Designing a minibinder against a DUF2384 domain-containing protein, one round of swaps at a time

The target is a DUF2384 domain-containing protein from a Deltaproteobacteria bacterium, and the chain shown may be one domain of it.

Target sequence: MAPSLRQTARLVEEASVGHPQEVAGVVSVLGGAKIVGRNVRSPEDLAELVRKGLPFAALVAVMENYGIARDVLCTILHLSPRNFLRRKDQKRLSPDESDRLYRLARVIAHANRVFEDPEESADWIRSPNVALGKQQPLTLLDTDIGVQQVDQVLGRIEHGIVG
Starting binder sequence: RRLSPAERREAEEEFAMFAEALEYHVRKFLRRNRDLSEEERAEFLRLARQEFDARREELRRALR

Predicted structure:
Amino acid sequence: MAPSLRQTARLVEEASVGHPQEVAGVVSVLGGAKIVGRNVRSPEDLAELVRKGLPFAALVAVMENYGIARDVLCTILHLSPRNFLRRKDQKRLSPDESDRLYRLARVIAHANRVFEDPEESADWIRSPNVALGKQQPLTLLDTDIGVQQVDQVLGRIEHGIVG
Amino acid sequence: RRLSPAERREAEEEFAMFAEALEYHVRKFLRRNRDLSEEERAEFLRLARQEFDARREELRRALR
Repeated sequence: MAPSLRQTARLVEEASVGHPQEVAGVVSVLGGAKIVGRNVRSPEDLAELVRKGLPFAALVAVMENYGIARDVLCTILHLSPRNFLRRKDQKRLSPDESDRLYRLARVIAHANRVFEDPEESADWIRSPNVALGKQQPLTLLDTDIGVQQVDQVLGRIEHGIVG
Repeated sequence: RRLSPAERREAEEEFAMFAEALEYHVRKFLRRNRDLSEEERAEFLRLARQEFDARREELRRALR
């Protein structure tokens, strides 16, 4: 008796449930402990870091590792070109910019859990998606509603077609 | 009865969502079950193809 594709996919997905916490995934997207610090291990640690301001190097790590154009990233962070240069000098983002970078990193970390390959995650986020009305997931991440929409698509991919 | 333009768009987006989820689960299953025989792999892919085709036909029927 061979299980249906849907049943088979669900069994594989269930075996994947219970993987390590989102904090480690987000830290990895932001460039790892060498960039955000070795003491970021809990949601509270991450919130504290966001309130202080994420290192500018974390912005660079996301941009480089996920192939995100500077102008797109600045749109997501609500960061003018002039303030981009200022933050580069200051080596730290503002709290508001850091919150937006955190939200982007959380979505990328979710994609990394789903695709289990950062290059595939990057490709997915940059590619027009019919389920999102042929919009790129990346371009939707400048608003909270867009973040919710992309997160919901990733969740539906991750947990299958059961709905 | 005919679907409204909004209902047609929703049906197409739901199929696109299904197709994307199916591709993901097929790839994940094959990645995590590399010890399948060639026959087991072929059967799995046939079932995936059948599910895709059935759902595509369902969409075509709804859009008529």

Every pose and every ranking described here comes from predicted structures; nothing has been measured at the bench.

The starting design is the first incumbent, meaning the best design so far, against which each new one is compared. The first design carries N33F/A48P/E51M, and it is predicted to be neutral, so the incumbent stays. N33 lies in the loop between the binder's two helices, while A48 and E51 lie on helix 2. Neither the incumbent nor this design has a pose predicted with confidence, so there are no contacts to compare. The swaps bring in an aromatic ring, a rigid proline and a neutral, flexible methionine, but the models give no reason for the flat result.

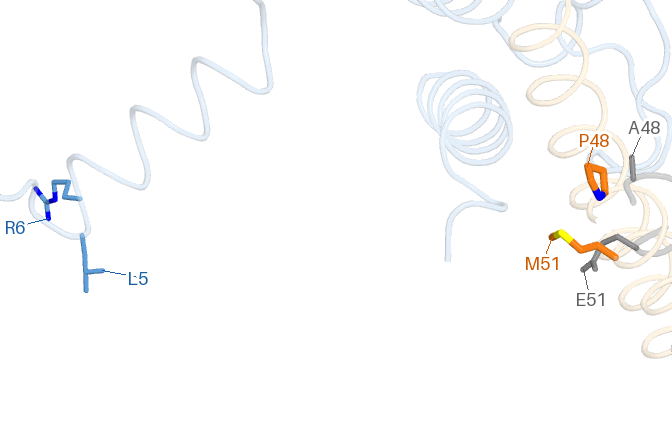
Close-up of the binder swaps A48P and E51M near the target's L5 and R6, with the old side chains gray, the new ones orange and the target's residues blue. In every panel, a dashed line is a polar contact in that particular model; the text counts only contacts that most of the models share.

The second design makes two swaps on the binder's helix 1, E20V/F29Q, and ranks worse than the starting design, which remains the incumbent. E20V trades an acid for a small greasy side chain, and F29Q trades an aromatic ring for a polar amide. Again, neither version is placed reliably on the target, so the drop cannot be traced to any contact or assigned to either swap.

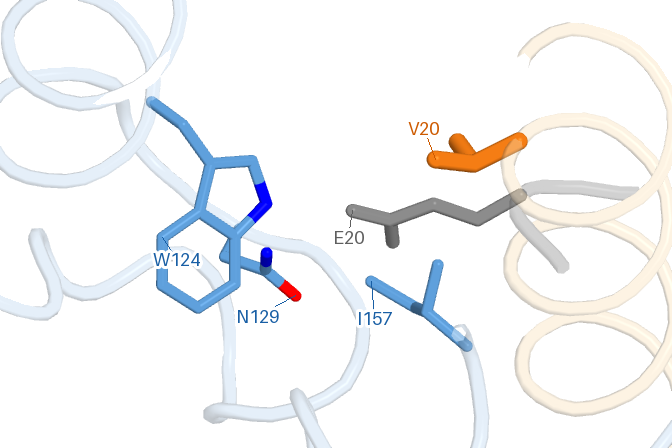
Close-up of the binder swap E20V near the target's W124, N129 and I157.

Next comes M17I/K28R, also on helix 1. This design ranks higher and becomes the new incumbent, and it now has a pose clear enough to read. The binder's I17 rests against the target's A131 and R156. Its R28 touches the target's V12 and forms a salt bridge with the target's E116. A likely reason for the gain is that isoleucine offers a compact greasy surface while arginine supplies a positive charge opposite an acid. Lysine carries that charge too, and the two swaps arrive together, so their shares cannot be separated.

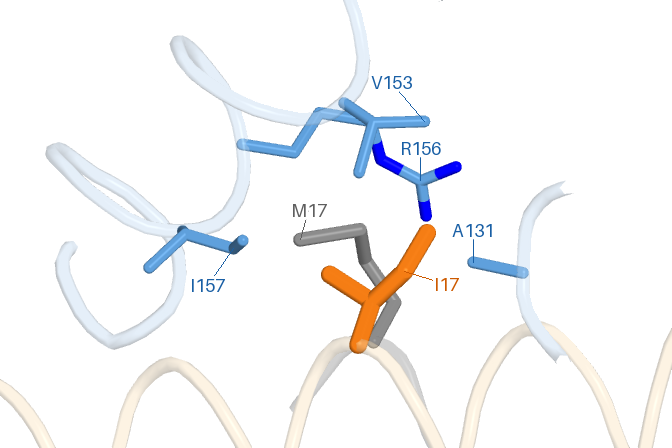
Close-up of the binder swap M17I near the target's A131, V153, R156 and I157.

E12L/F29M, both on helix 1, produces a large predicted loss, and the incumbent is kept. Before the swaps, the binder's E12 only grazes the target's V130, while F29 lies against the target's P3 and T8. Afterward, the confident pose is gone and neither new residue can be assigned a contact. Losing the flat aromatic face of F29 may contribute, since methionine is greasy but not aromatic. Still, E12L could be just as responsible.

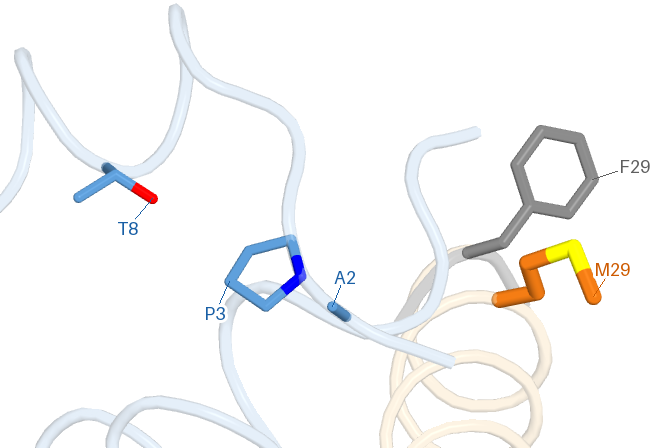
Close-up of the binder swap F29M near the target's A2, P3 and T8.

With E20Q/H25K on helix 1, predicted affinity increases, and this design takes over as the incumbent. Position 20 looks the same before and after: the side chain hydrogen-bonds to the target's W124 and N129 and lies against I157. At position 25, histidine touches the target's A9 and I161 and hydrogen-bonds to the backbone of E158, whereas lysine contacts the target's E13 and forms a salt bridge with it. Nearby, the binder's Y24 moves from the target's I157 to F115. The binder's R31 gives up its salt bridge with the target's E116 for one with E120, and hydrogen-bonds to the backbone of F115. The new charge pairing at position 25 may help, though the rearrangement around it could matter as much.

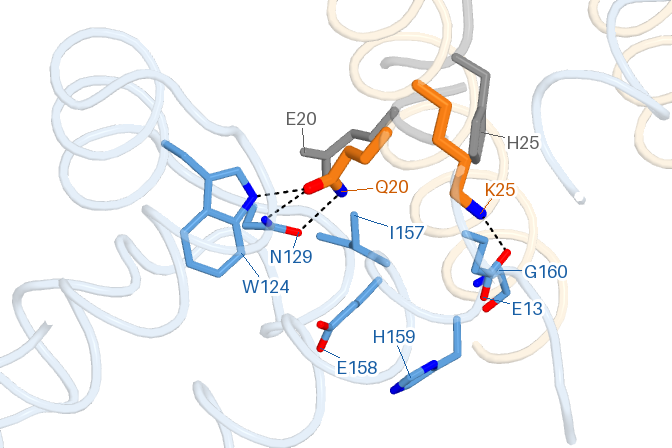
Close-up of the binder swaps E20Q and H25K near the target's E13, W124, N129, I157, E158, H159 and G160.

E12L/F44W/A48T ranks far worse, leaving the incumbent in place. E12 is on helix 1, where it makes only a slight contact with the target's V130. F44 and A48 are on helix 2, where F44 touches the target's L5 and T8 and A48 touches L5. None of these contacts survives in a trustworthy pose. Tryptophan is larger than phenylalanine and threonine larger than alanine, so crowding near L5 is one possibility. The design cannot say which of the three swaps does the harm.

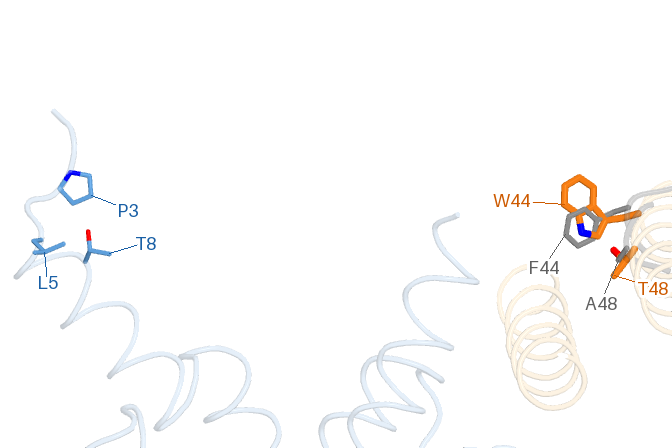
Close-up of the binder swaps F44W and A48T near the target's P3, L5 and T8.

R27Q/E51Q is predicted to be deleterious, and the incumbent stands. In the incumbent, R27 on helix 1 forms a salt bridge with the target's E120, and E51 on helix 2 forms one with the target's R6. Glutamine carries no charge, and neither replacement keeps a lasting contact with the target. The pose also shifts. The binder's R28 and R31 lose their salt bridges with the target's E116 and E120, and L22 leaves the target's L5, while Y24 regains I157. The lost charge pairs offer a reasonable explanation, although the two swaps are not separated.

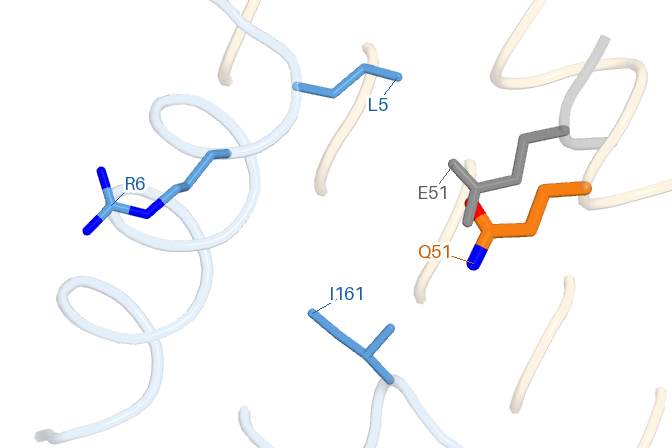
Close-up of the binder swap E51Q near the target's L5, R6 and I161.

Q20F/K25E/V26K, all on helix 1, brings a large drop in rank, so the incumbent holds. Q20 had been hydrogen-bonding to the target's W124 and N129 while touching I157, and K25 had been paired with the target's E13. V26 had no lasting contact. The new design has no dependable pose. Phenylalanine's side chain cannot hydrogen-bond as glutamine's does, and glutamate would repel the acid that lysine attracted. Either change could be costly, and V26K cannot be excluded.

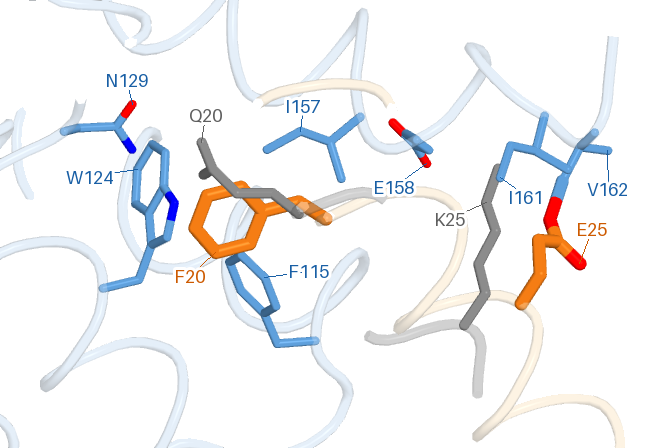
Close-up of the binder swaps Q20F and K25E near the target's F115, W124, N129, I157, E158, I161 and V162.

R28E/R32W changes two helix 1 arginines that face the same target acid. It ranks far lower, and the incumbent is retained. Before the swaps, both R28 and R32 form salt bridges with the target's E116, and R28 also hydrogen-bonds to the backbone of V114. Afterward, no pose is predicted with confidence. The simplest inference is electrostatic: one swap places a negative charge near a negative residue, and the other removes a positive charge altogether.

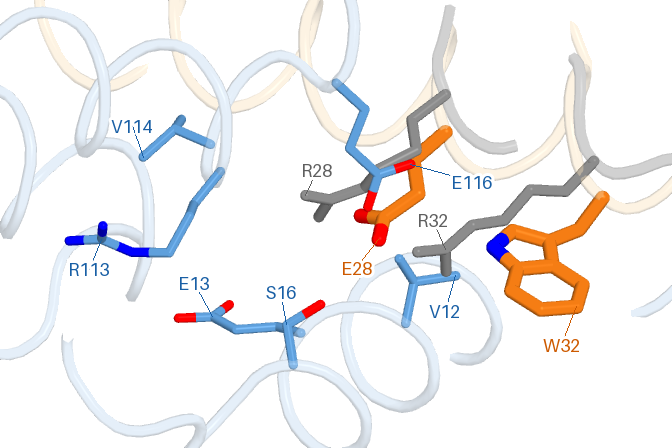
Close-up of the binder swaps R28E and R32W, laid onto the earlier design's pose, near the target's V12, E13, S16, R113, V114 and E116.

For A16L/K25R, on helix 1, predicted affinity decreases sharply and the incumbent does not change. A16 sits against the target's V130, and K25 is paired with the target's E13. The new design loses its reliable pose. Arginine keeps lysine's positive charge, so the bulkier leucine at position 16 is perhaps the more suspect change, but this design does not isolate it.

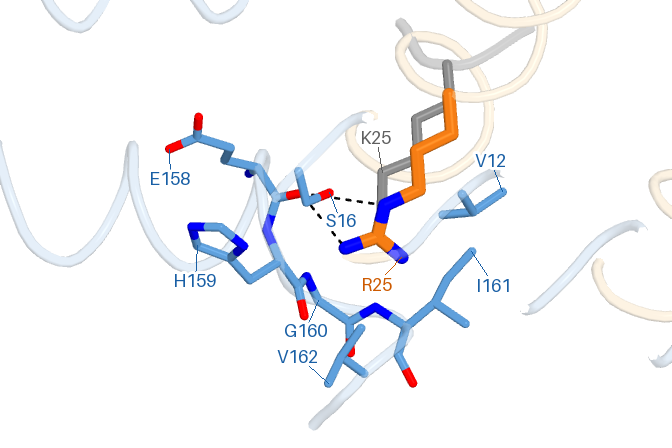
Close-up of the binder swap K25R near the target's V12, S16, E158, H159, G160, I161 and V162.

A21I/R31K, again on helix 1, is predicted to be strongly deleterious, and the incumbent remains. A21 is a small residue resting on the target's I157. R31 hydrogen-bonds to the backbone of the target's F115 and forms a salt bridge with E120. Neither contact can be confirmed after the swaps, because the pose is no longer confident. Lysine preserves the charge at position 31, so the extra bulk of isoleucine at 21 may be the problem, but arginine's greater capacity for hydrogen bonding could also be missed.

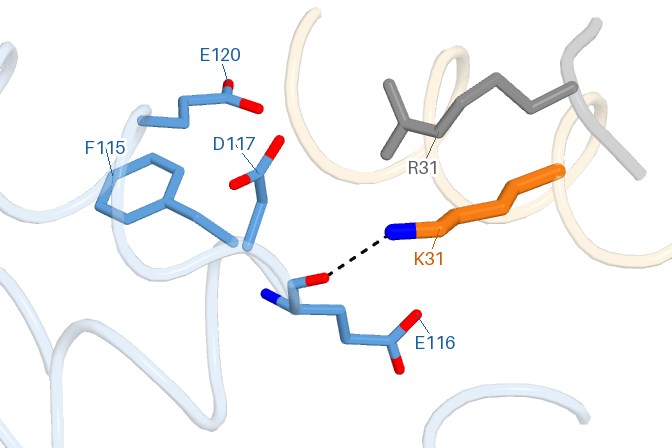
Close-up of the binder swap R31K near the target's F115, E116, D117 and E120.

E13G/A16L also ranks far worse, and the incumbent is kept. Both positions are on helix 1, where the binder's E13 touches the target's A131 and A16 touches V130. The new design has no clear pose. Glycine tends to loosen a helix, and leucine needs more room than alanine, so there are two plausible causes and no way to choose between them here.

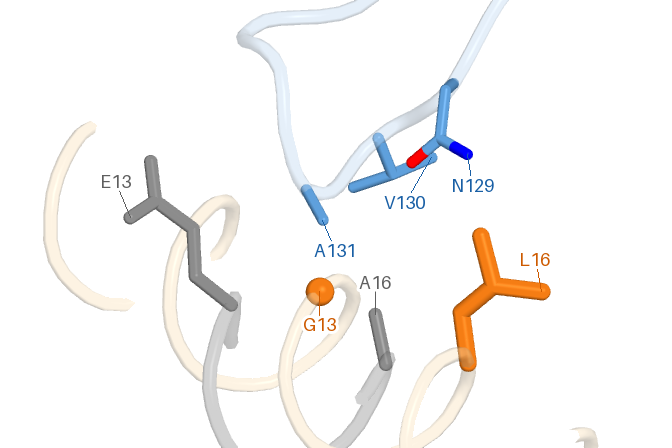
Close-up of the binder swaps E13G and A16L near the target's N129, V130 and A131.

A16S/Y24T/R56E ranks better and becomes the incumbent. On helix 1, S16 keeps the contact that A16 made with the target's V130. Y24 had touched the target's F115, E120 and W124; the smaller T24 touches V114 and F115. Position 56, on helix 2, has no lasting target contact either way. The improvement comes with fewer contacts at position 24, so it may be that a compact side chain fits there more easily. The three swaps are untested separately.

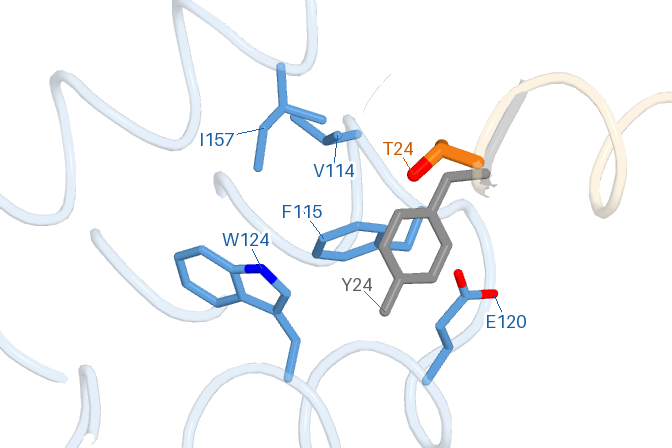
Close-up of the binder swap Y24T near the target's V114, F115, E120, W124 and I157.

E12P/E13I/I17T, all on helix 1, leads to a large predicted loss, so the incumbent stays. P12 still grazes the target's V130, and I13 still rests on A131. The visible change is at position 17: isoleucine touches the target's A131, R156 and I157, while threonine keeps only R156, and the pose shifts. Threonine's smaller, more polar side chain may give up useful greasy contact. Proline also fits poorly inside a helix, so the blame remains shared.

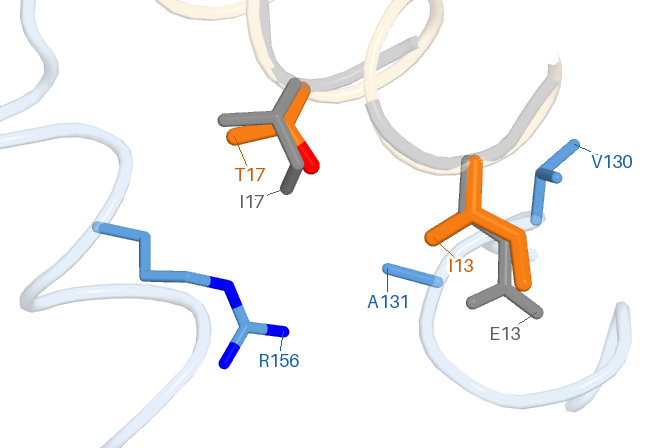
Close-up of the binder swaps E13I and I17T, with the old binder laid onto the new pose, near the target's V130, A131 and R156.

R28H/E51L ranks about level with the incumbent, which is therefore kept. On helix 1, H28 retains the hydrogen bond to the backbone of the target's V114 and touches F115 and E116, but the salt bridge with E116 is gone. On helix 2, E51 loses its hydrogen bond to the backbone of the target's G163. Elsewhere, the binder's I17 gains the target's V153 and A21 gains G160 and I161, while F18 leaves V162. These gains may roughly offset the losses.

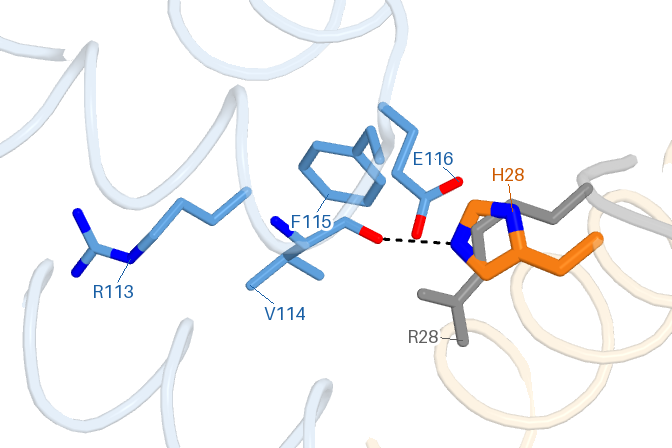
Close-up of the binder swap R28H near the target's R113, V114, F115 and E116.

K25H/E51R is likewise predicted to be neutral, with no change of incumbent. In this incumbent, K25 on helix 1 hydrogen-bonds to the backbone of the target's G160; H25 instead rests on I161. On helix 2, E51 gives up its hydrogen bond to the backbone of G163, and R51 makes only a faint contact with I161. The binder's A21 gains G160 and F18 loses V162. Histidine can make both polar and greasy contacts, which may be why it serves about as well as lysine here.

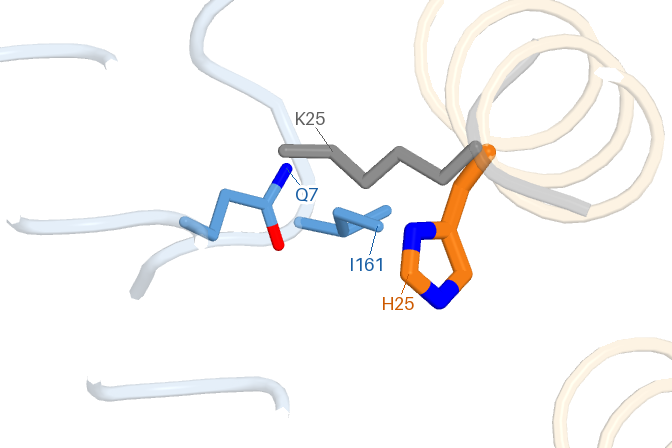
Close-up of the binder swap K25H, with the old binder laid onto the new pose, near the target's Q7 and I161.

E13V is a single swap on helix 1. It earns a predicted gain and becomes the incumbent. Both the old glutamate and the new valine touch the target's A131, but the pose shifts around them. The binder's A21 gains the target's G160, T24 and K25 both gain I161, and F18 loses V162. Because nothing else changes in the sequence, the gain belongs to this swap. A likely reason is that a greasy side chain suits the small, greasy A131 better than a charged one does.

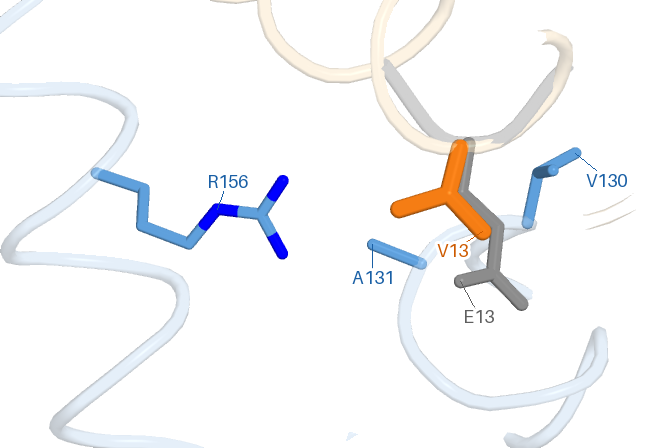
Close-up of the binder swap E13V, with the old binder laid onto the new pose, near the target's V130, A131 and R156.

F18L/R32H/L45A ranks far worse, and the incumbent remains. R32, on helix 1, had a salt bridge with the target's E116; H32 keeps only a hydrogen bond to it. Also on helix 1, F18 had no lasting contact and L18 just reaches I161. L45, on helix 2, touches nothing on the target before or after. Weaker charge pairing at 32 is a plausible contributor, but the contacts alone hardly account for so large a drop.

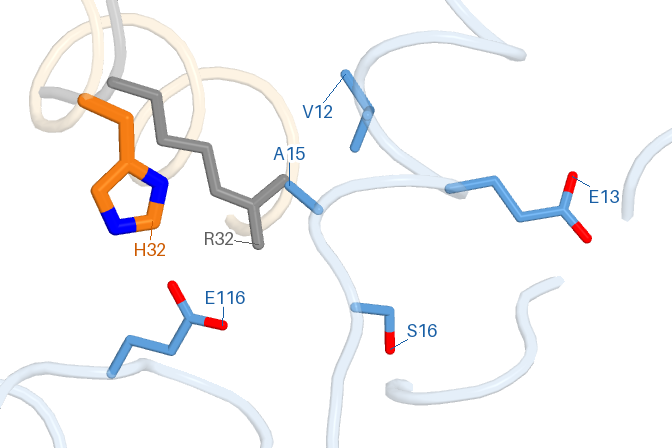
Close-up of the binder swap R32H near the target's V12, E13, A15, S16 and E116.

E10T/E14D/L47M is about equal to the incumbent, which keeps its place. On helix 1, E10 forms a salt bridge with the target's R156, and E14 only brushes that residue. After the swaps, T10 has no lasting contact, while D14 forms the salt bridge instead. L47, on helix 2, makes no lasting contact in either form. One acid seems to stand in for another, which would fit the level result.

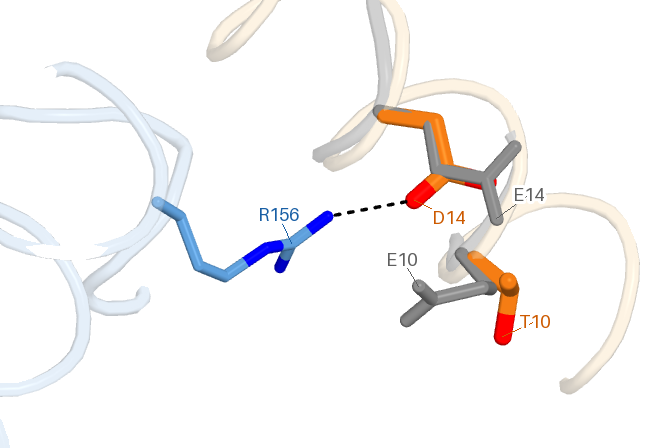
Close-up of the binder swaps E10T and E14D near the target's R156.

The best design overall is the one completed by E13V. It differs from the starting sequence by E13V/A16S/M17I/E20Q/Y24T/H25K/K28R/R56E and is predicted to rank far better, with a confident interface.

Final binder sequence: RRLSPAERREAEVEFSIFAQALETKVRRFLRRNRDLSEEERAEFLRLARQEFDAREEELRRALR

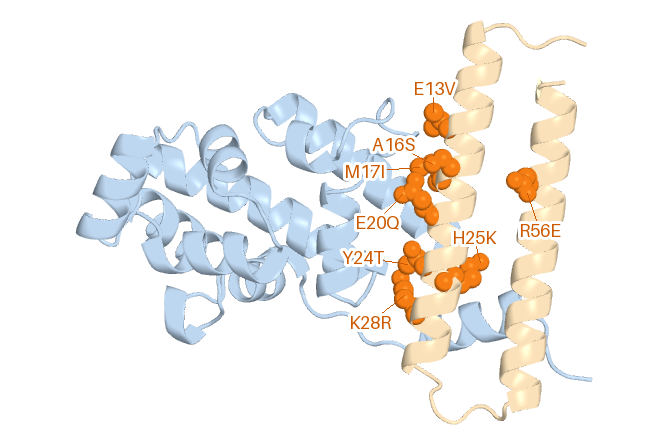
The whole final complex, with the target in pale blue, the binder in pale orange and the side chains that differ from the start shown as orange spheres.

What the predictions favor is a binder that meets this target with helix 1. One part of that helix carries positive charge: R27, R28, R31 and R32 face the target's acids E116, D117 and E120. Designs that remove or reverse these charges mostly rank lower, though always alongside other swaps, and R28H is tolerated beside E51L. Arginine is the safest choice at these positions, and an acid is best avoided.

Along the rest of the helix, small and greasy side chains do well. Valine at 13 has the clearest support, because it was tested alone. Isoleucine at 17 reaches the target's A131, R156 and I157. Position 16 favors alanine or serine; both designs with leucine there fall far behind, though each carries a second swap. Alanine at 21 and threonine at 24 also suit the modelled surface, with less certain evidence.

Polar groups have their places too. Glutamine at 20 hydrogen-bonds to the target's W124 and N129, and the designs with valine or phenylalanine there rank lower, again in company. Lysine at 25 works, and histidine does about as well when paired with E51R. An acid at 10 or 14 can pair with the target's R156.

Some cautions rest on weaker ground. Every design that changes E12 ranks far worse, and both that change F29 rank lower, yet other swaps are always present and neither residue is among the main contacts of the final interface. Glycine or proline within helix 1 is also a risk. The predictions favor keeping the arginines, keeping side chains compact where the helix lies close to the target, and testing swaps singly when the cause matters.